The target is small ribosomal subunit protein uS11.

Target sequence: MNQTIKVKKKKKTITLGVVHIRASFNNTIVTFTDIQGNTISSASAGGNGFKGARKATPYAAQVTIDKASEKAKECGLKTISIRIGGPGAQRESAMRALFGQNFVVTSILDVSSIAHNGVRPPKRRRV

Starting minibinder sequence: SLVREMKRNLRIMEYYYRRTAAIAKGTDDPIAKEQARKMKRNVRKHRRLLAKAIAEEEAEQNQ

Predicted structure:
Amino acid sequence: MNQTIKVKKKKKTITLGVVHIRASFNNTIVTFTDIQGNTISSASAGGNGFKGARKATPYAAQVTIDKASEKAKECGLKTISIRIGGPGAQRESAMRALFGQNFVVTSILDVSSIAHNGVRPPKRRRV
Amino acid sequence: SLVREMKRNLRIMEYYYRRTAAIAKGTDDPIAKEQARKMKRNVRKHRRLLAKAIAEEEAEQNQ
Repeated sequence: MNQTIKVKKKKKTITLGVVHIRASFNNTIVTFTDIQGNTISSASAGGNGFKGARKATPYAAQVTIDKASEKAKECGLKTISIRIGGPGAQRESAMRALFGQNFVVTSILDVSSIAHNGVRPPKRRRV
Repeated sequence: SLVREMKRNLRIMEYYYRRTAAIAKGTDDPIAKEQARKMKRNVRKHRRLLAKAIAEEEAEQNQ
């Protein structure tokens, strides 16, 4: 076997990732992934026990972000690109919670499923 | 450019911080105040990162 293999590399020292926030009318879903799209952690207001109208509250969004962020930080995540979408009223609350998590933010994209597929002018002409 | 994107990100973060700070100022809720403090710290971190990136860009131009 290769002794040069750092067998602890699946120790999940993933420092750079993407956070996907989907703010629907009834729910907020947060998913942290690595740069390849593999899920690191995920949380939703429904999955945290909020029901009905309570899923669409600022508090539910806060708890959802905090839970997913905690798990992502355990994996070593420090730097994120943010992709936020959906028409839900709790977009602001989710963003507030996320910015308080002490991540370094490299980009912020509003990914709207309605007009995202190239109809919108891209902002990433140069980086 | 990297600097341009960092400036854009910082503007967005400052927008959210100002709204959170306004909420915290309007209440005696310690949770809201703690959130504003955490966001302020992260905004300051990003300002430092931006300043560093600008300085590095200027140093490259002087070569």

All structures and changes in binding described here are computed predictions rather than measurements.

The first trial applies E5R+T20D+H46Y to the starting binder. In its first helix, Glu5 grazes target Thr106 and Ser107, and Thr20 hydrogen-bonds to target Arg96. In its second, His46 rests on target Val104 and hydrogen-bonds to the backbone of Val105. Predicted affinity is far lower, and the variant cannot be placed reliably on the target. No single mutation can be blamed, and the starting design remains the parent sequence, the best so far and the basis of the next trial.

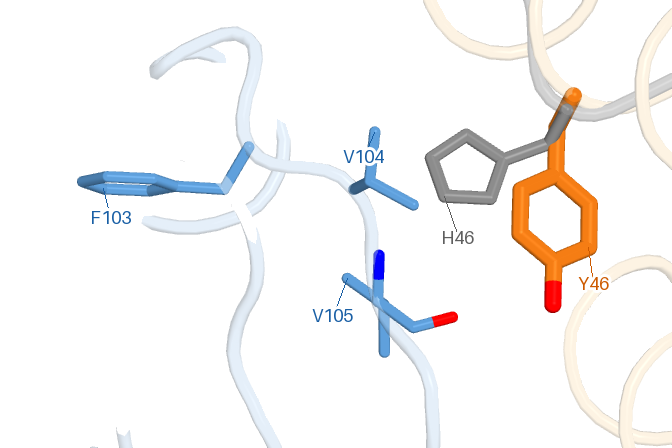
H46Y is overlaid on the parent pose beside target Phe103, Val104 and Val105, with the old side chain in gray, the new one in orange and target residues in blue. Each close-up shows one of several predicted models, with close polar atoms joined by dashes; some don't hold up in repeat predictions, and the text doesn't count them.

The second trial, Y15R+T20D+I23K, alters the binder's first helix, where Tyr15 has no stable partner, Thr20 bonds to target Arg96 and Ile23 only brushes that arginine. The variant underperforms badly in silico and has no dependable binding mode. An aspartate might seem a natural partner for Arg96, yet T20D is common to both losses so far, which makes it a suspect without isolating it.

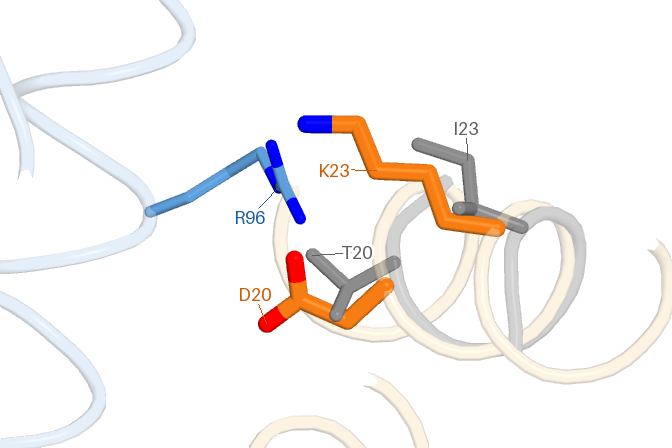
T20D and I23K are superimposed on the parent pose near target Arg96.

Next, A32E replaces an alanine in the binder's second helix that makes no lasting contact with the target. The mutation is expected to enhance affinity and enters the parent sequence. Glu32 has no persistent contact in this model either, so direct interactions do not explain the gain. Longer-range attraction to the positively charged target Arg96 is one possibility.

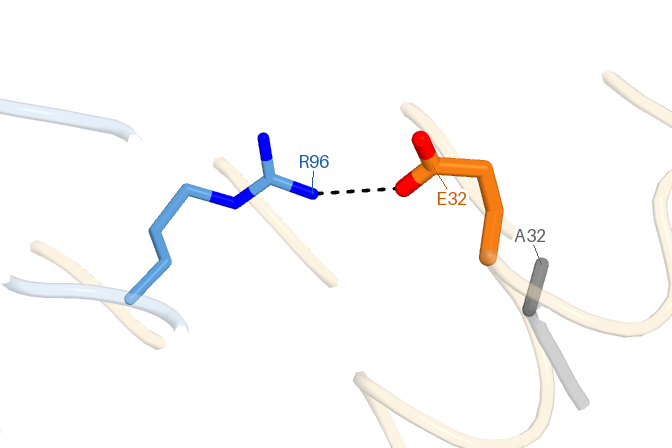
A32E is shown with target Arg96.

Q35T+N42W+H46F also changes the second helix. Binder Gln35 lightly touches target Gln62, Arg96, Ala97 and Gly100, binder Asn42 hydrogen-bonds to the backbone of target Phe99 and Phe103, and binder His46 engages target Val104 and Val105. Predicted affinity falls steeply, and the mutations are dropped. No trustworthy pose emerges, but a bulky tryptophan is unlikely to reproduce the bonds of a small amide, and phenylalanine has no polar group to replace that of histidine.

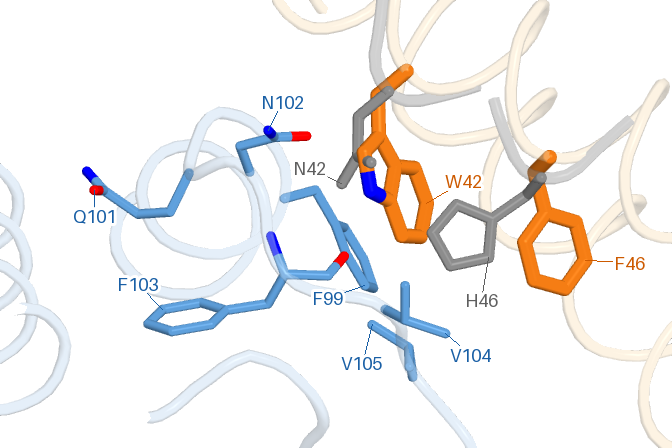
N42W and H46F are laid onto the parent pose beside target Phe99 and Gln101 to Val105.

R19A shortens a first-helix arginine of the binder that lies against target Glu92 and forms a salt bridge with it. The variant underperforms the parent sequence in silico. Ala19 has no regular contact with the target, so the loss probably reflects removal of both the positive charge and the reach needed to meet the glutamate.

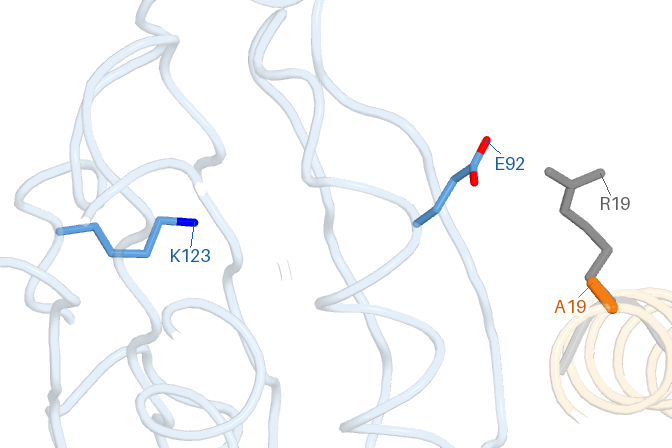
R19A appears with target Glu92 and Lys123.

In the same helix, N9L replaces binder Asn9, which hydrogen-bonds to the backbone of target Thr106. This mutation is expected to reduce affinity greatly, and the complex is no longer modelled with confidence. Leucine is similar to asparagine in size, but its side chain cannot form hydrogen bonds, which suggests that the bond to the target's main chain helps hold the binder in register.

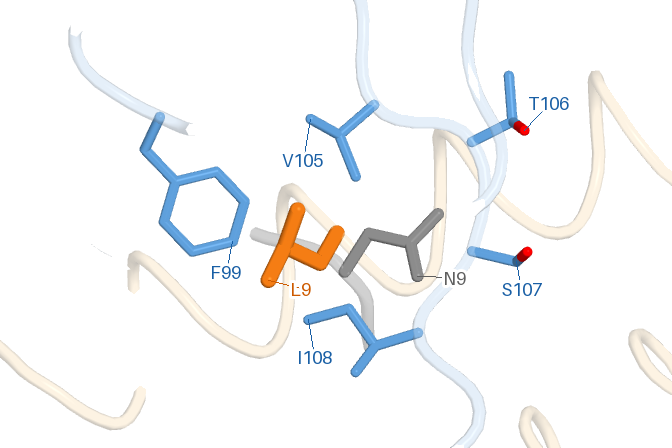
N9L is shown among target Phe99 and Val105 to Ile108.

M39I concerns a second-helix methionine of the binder that sits against Arg96 and Phe99 on a target helix. Predicted affinity is higher, and the mutation joins A32E in the parent sequence. Ile39 keeps the same partners, while binder Thr20 now packs against target Arg96. The stiffer, branched isoleucine may fill this hydrophobic site with less loss of flexibility than methionine.

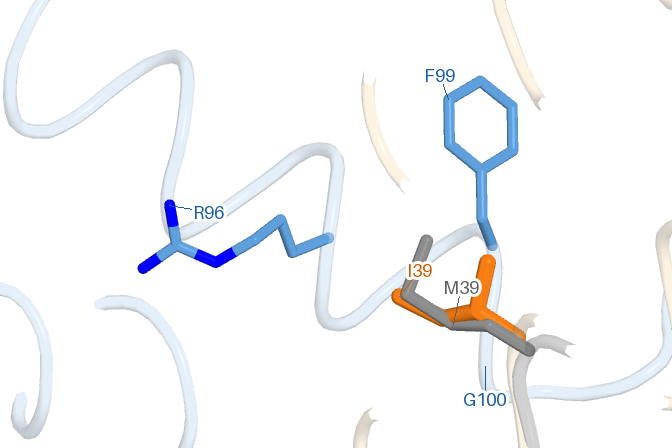
M39I is drawn with target Arg96, Phe99 and Gly100.

The following trial, I39Q, exchanges that isoleucine, in contact with target Arg96 and Phe99, for a polar residue. The variant underperforms by a wide margin in silico, so Ile39 stays. Gln39 still touches both residues and adds a hydrogen bond to the Arg96 backbone. Elsewhere, binder Arg19 gains packing with target Glu92, and binder Thr20 loses its packing with Arg96. The new bond probably fails to repay the cost of stripping water from an amide beside a phenyl ring.

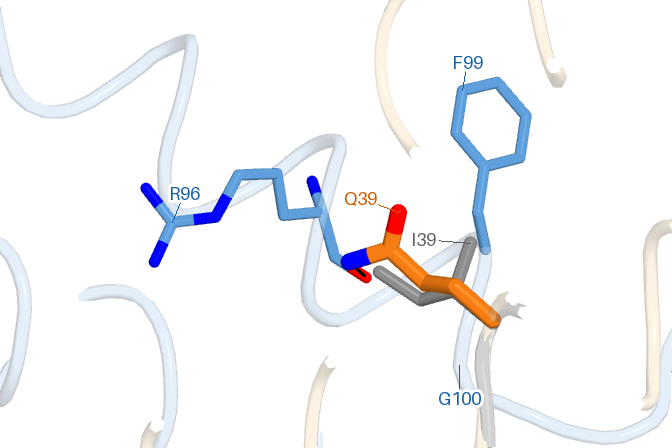
I39Q is drawn with target Arg96, Phe99 and Gly100.

I31N+H46Y+L49A spans the binder's second helix. Ile31 skims target Gln62, His46 contacts target Val104 and the Val105 backbone, and Leu49 leans on Val104. Predicted affinity is essentially unchanged, and the parent sequence is kept. Asn31 hydrogen-bonds to Gln62 and Tyr46 preserves the bond to Val105, but packing on Val104 disappears. Binder Asn42 trades its contacts with target Asn102 and Phe103 for backbone bonds to Gly100 and Gln101, and binder Lys45 loses its bond to the Asn102 backbone. Gains and losses may cancel here, and H46Y now seems less likely to explain the first trial by itself.

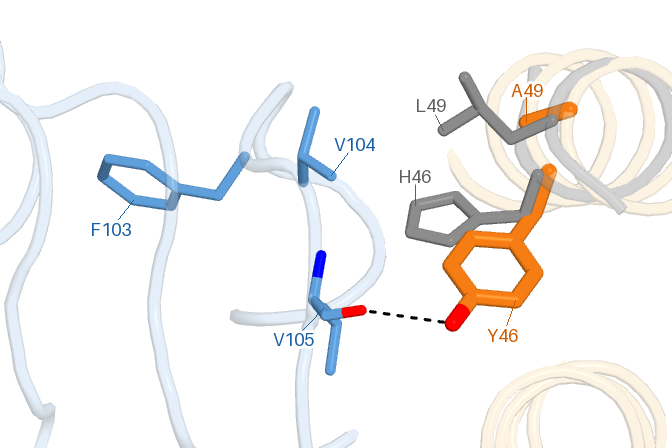
H46Y and L49A are shown beside target Phe103, Val104 and Val105.

M13Y puts an aromatic ring in the binder's first helix, where Met13 nestles against target Phe99. A large reduction in affinity is predicted. Tyr13 reaches both Phe99 and target Val105, but binder Asn42 loses its contacts with target Asn102 and Phe103, and binder Lys45 releases the Asn102 backbone. Similar losses were tolerated in the previous trial, where new hydrogen bonds accompanied them. Here the rigid ring may crowd the target loop without such compensation.

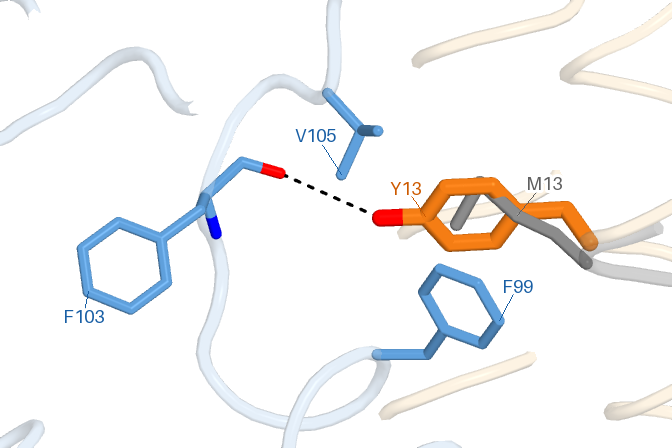
M13Y appears with target Phe99, Phe103 and Val105.

T20K lengthens binder Thr20, which lies against target Arg96. In silico, the variant falls far short of the parent sequence. Lys20 still touches Arg96 but brings a positive charge close to it, and binder Arg19 is now also near that arginine. Repulsion within this cluster of like charges is the likely cause.

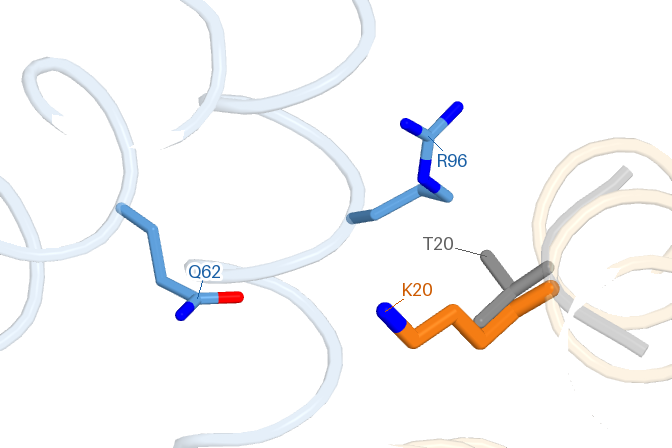
T20K is shown with target Gln62 and Arg96.

E5L+N9V+N42L makes three polar binder positions hydrophobic. Glu5 has only glancing contact with target Thr106 to Ile108, Asn9 bonds to the Thr106 backbone and touches Ile108, and Asn42 bonds to the backbone of target Phe99 and Phe103 while resting on Asn102. Predicted affinity is much lower, with no well-defined complex. The individual effects cannot be separated, although removing both amides fits the explanation offered for N9L.

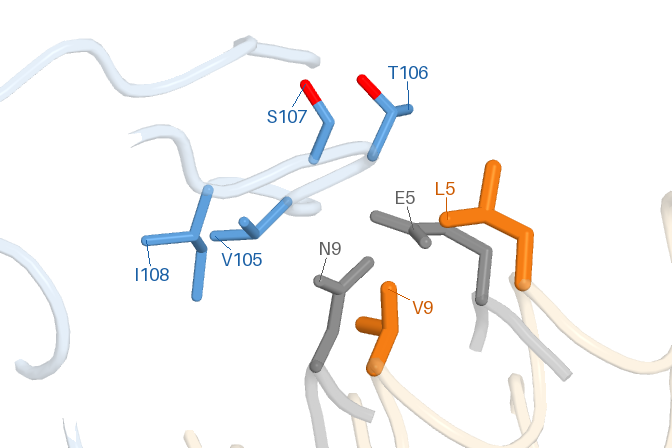
N9V and E5L are overlaid on the parent pose beside target Val105 to Ile108.

K45T replaces a second-helix lysine of the binder that hydrogen-bonds to the side chain and backbone of target Asn102. The variant performs on a par with the parent sequence in silico and is not carried forward. Thr45 makes no sustained contact, implying that the lysine's bonds add little, perhaps because water can satisfy the same groups about as well.

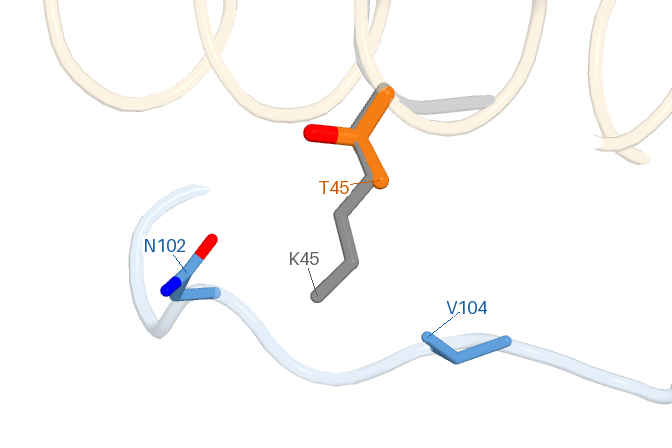
K45T is drawn near target Asn102 and Val104.

In L2R+K25A+Q35L, binder Leu2 and Lys25 in the first helix have no consistent target contact, while binder Gln35 in the second lies against target Arg96. The variant outperforms the parent sequence in silico, and all three mutations are retained. Arg2 and Ala25 stay clear of the target, and Leu35 keeps the contact with Arg96. Leucine may suit the aliphatic stem of the arginine, and alanine may stabilize the helix, but the contact partners are unchanged and no one mutation can be credited.

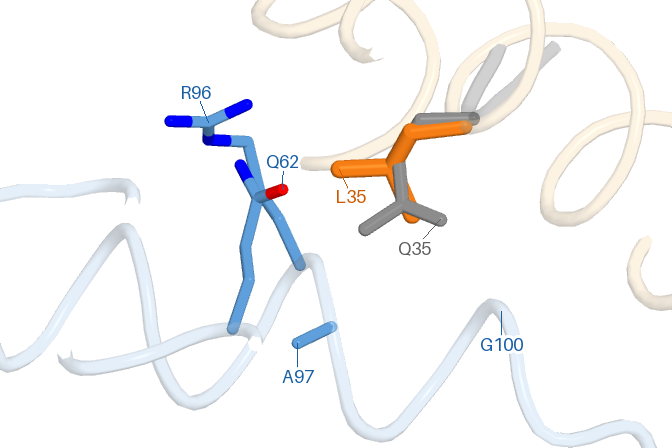
Q35L is shown among target Gln62, Arg96, Ala97 and Gly100.

L49Q makes a polar substitution where binder Leu49 meets target Val104. Affinity is expected to stay about level, and the parent sequence keeps its leucine. Gln49 also lies against Val104, suggesting that this position at the edge of the interface does not need a strictly hydrophobic side chain.

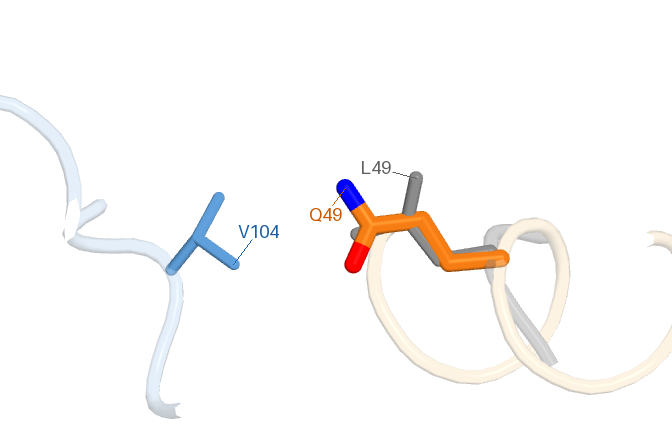
L49Q appears beside target Val104.

R8M+Y16R+L49N involves both binder helices. Arg8 now only grazes target Ile108, Tyr16 lies across target Glu92, Met95, Arg96 and Phe99, and Leu49 touches target Val104. Predicted affinity drops sharply, and no reliable pose is found. Y16R is a plausible cause, since it removes a broad aromatic contact and puts a positive charge near Arg96, but the trial does not isolate it.

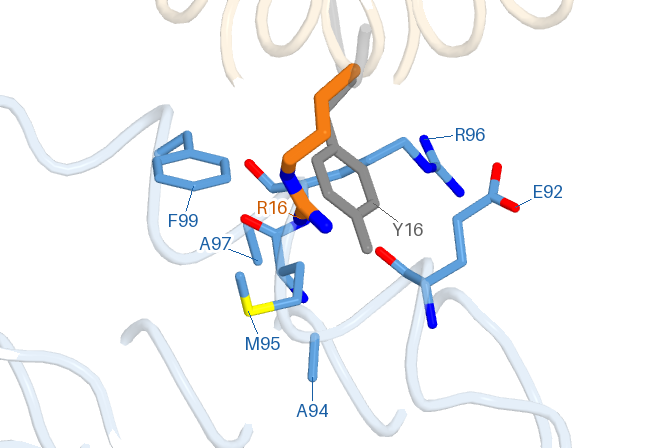
Y16R is superimposed on the parent pose with target residues including Glu92, Met95, Arg96 and Phe99.

I39R+N42S+H46T runs along the binder's second helix. Ile39 covers target Arg96 and Phe99, while Asn42 and His46 bond to the target backbone at Phe99, Phe103 and Val105. The combination is expected to reduce affinity severely, and its position on the target is uncertain. Arginine could be repelled by Arg96, and the shorter serine and threonine may not reach the backbone, although their shares in the loss are unknown.

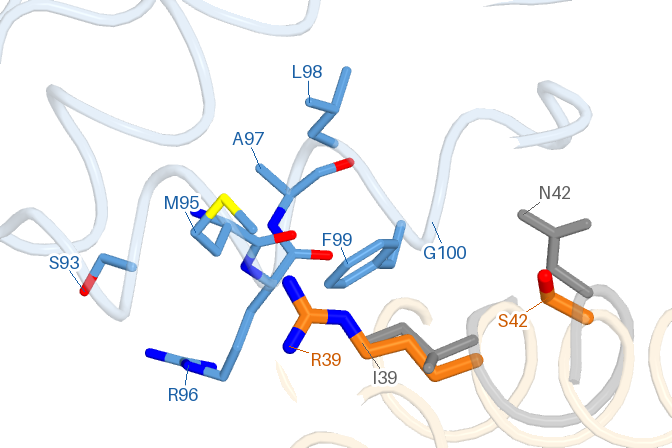
I39R and N42S are laid onto the parent pose beside target Ser93 and Met95 to Gly100.

Y16W enlarges the binder ring that spans target Glu92, Met95, Arg96 and Phe99. Predicted affinity is lower, so tyrosine is kept. Trp16 touches the same residues, but binder Ile12 loses contact with target Phe99, and binder Lys45 loses its bond to the side chain of target Asn102. The larger ring probably disturbs the packing around it.

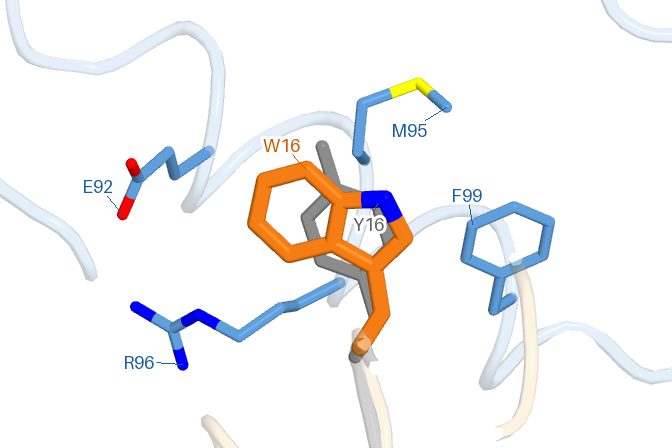
Y16W is shown with target Glu92, Met95, Arg96 and Phe99.

The best design overall carries L2R+K25A+A32E+Q35L+M39I. Its predicted affinity is far higher than that of the starting binder, and its interface is modelled with confidence. In this model, binder Ile31 rests on target Tyr59, and binder Glu32 forms a hydrogen bond with target Gln62 and a salt bridge with target Arg96, contacts that were not stable when A32E first appeared.

Final sequence: SRVREMKRNLRIMEYYYRRTAAIAAGTDDPIEKELARKIKRNVRKHRRLLAKAIAEEEAEQNQ

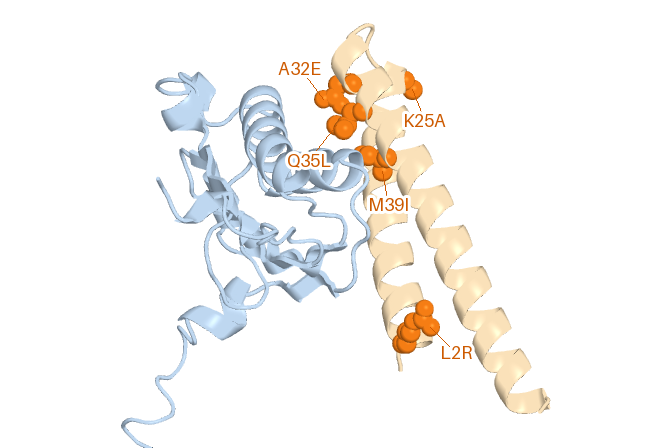
The whole final complex is shown with the target in pale blue, the binder in pale orange and side chains that differ from the start as orange spheres.

The predictions favor a binder that covers target Phe99 and the stem of Arg96 with closely fitting, largely hydrophobic side chains, supplied here by Ile12, Met13, Tyr16, Leu35 and Ile39. Shape matters in this patch: methionine is preferred to tyrosine at binder position 13, tyrosine to tryptophan at 16, and isoleucine to methionine at 39. Beside it, the models favor the small amides of binder Asn9 and Asn42 for hydrogen bonding to the target backbone, although only Asn9 is tested alone. They also favor complementary charges, with binder Arg19 facing target Glu92 and binder Glu32 near target Arg96, and a small, neutral threonine at binder position 20.

Binder positions 45 and 49 appear tolerant, and position 46 accepts a hydrogen-bonding tyrosine in at least one combination. What the predictions disfavor is added positive charge beside target Arg96, a polar residue at binder position 39, extra bulk around target Phe99, and hydrophobic replacement of the asparagines that hold the target's main chain.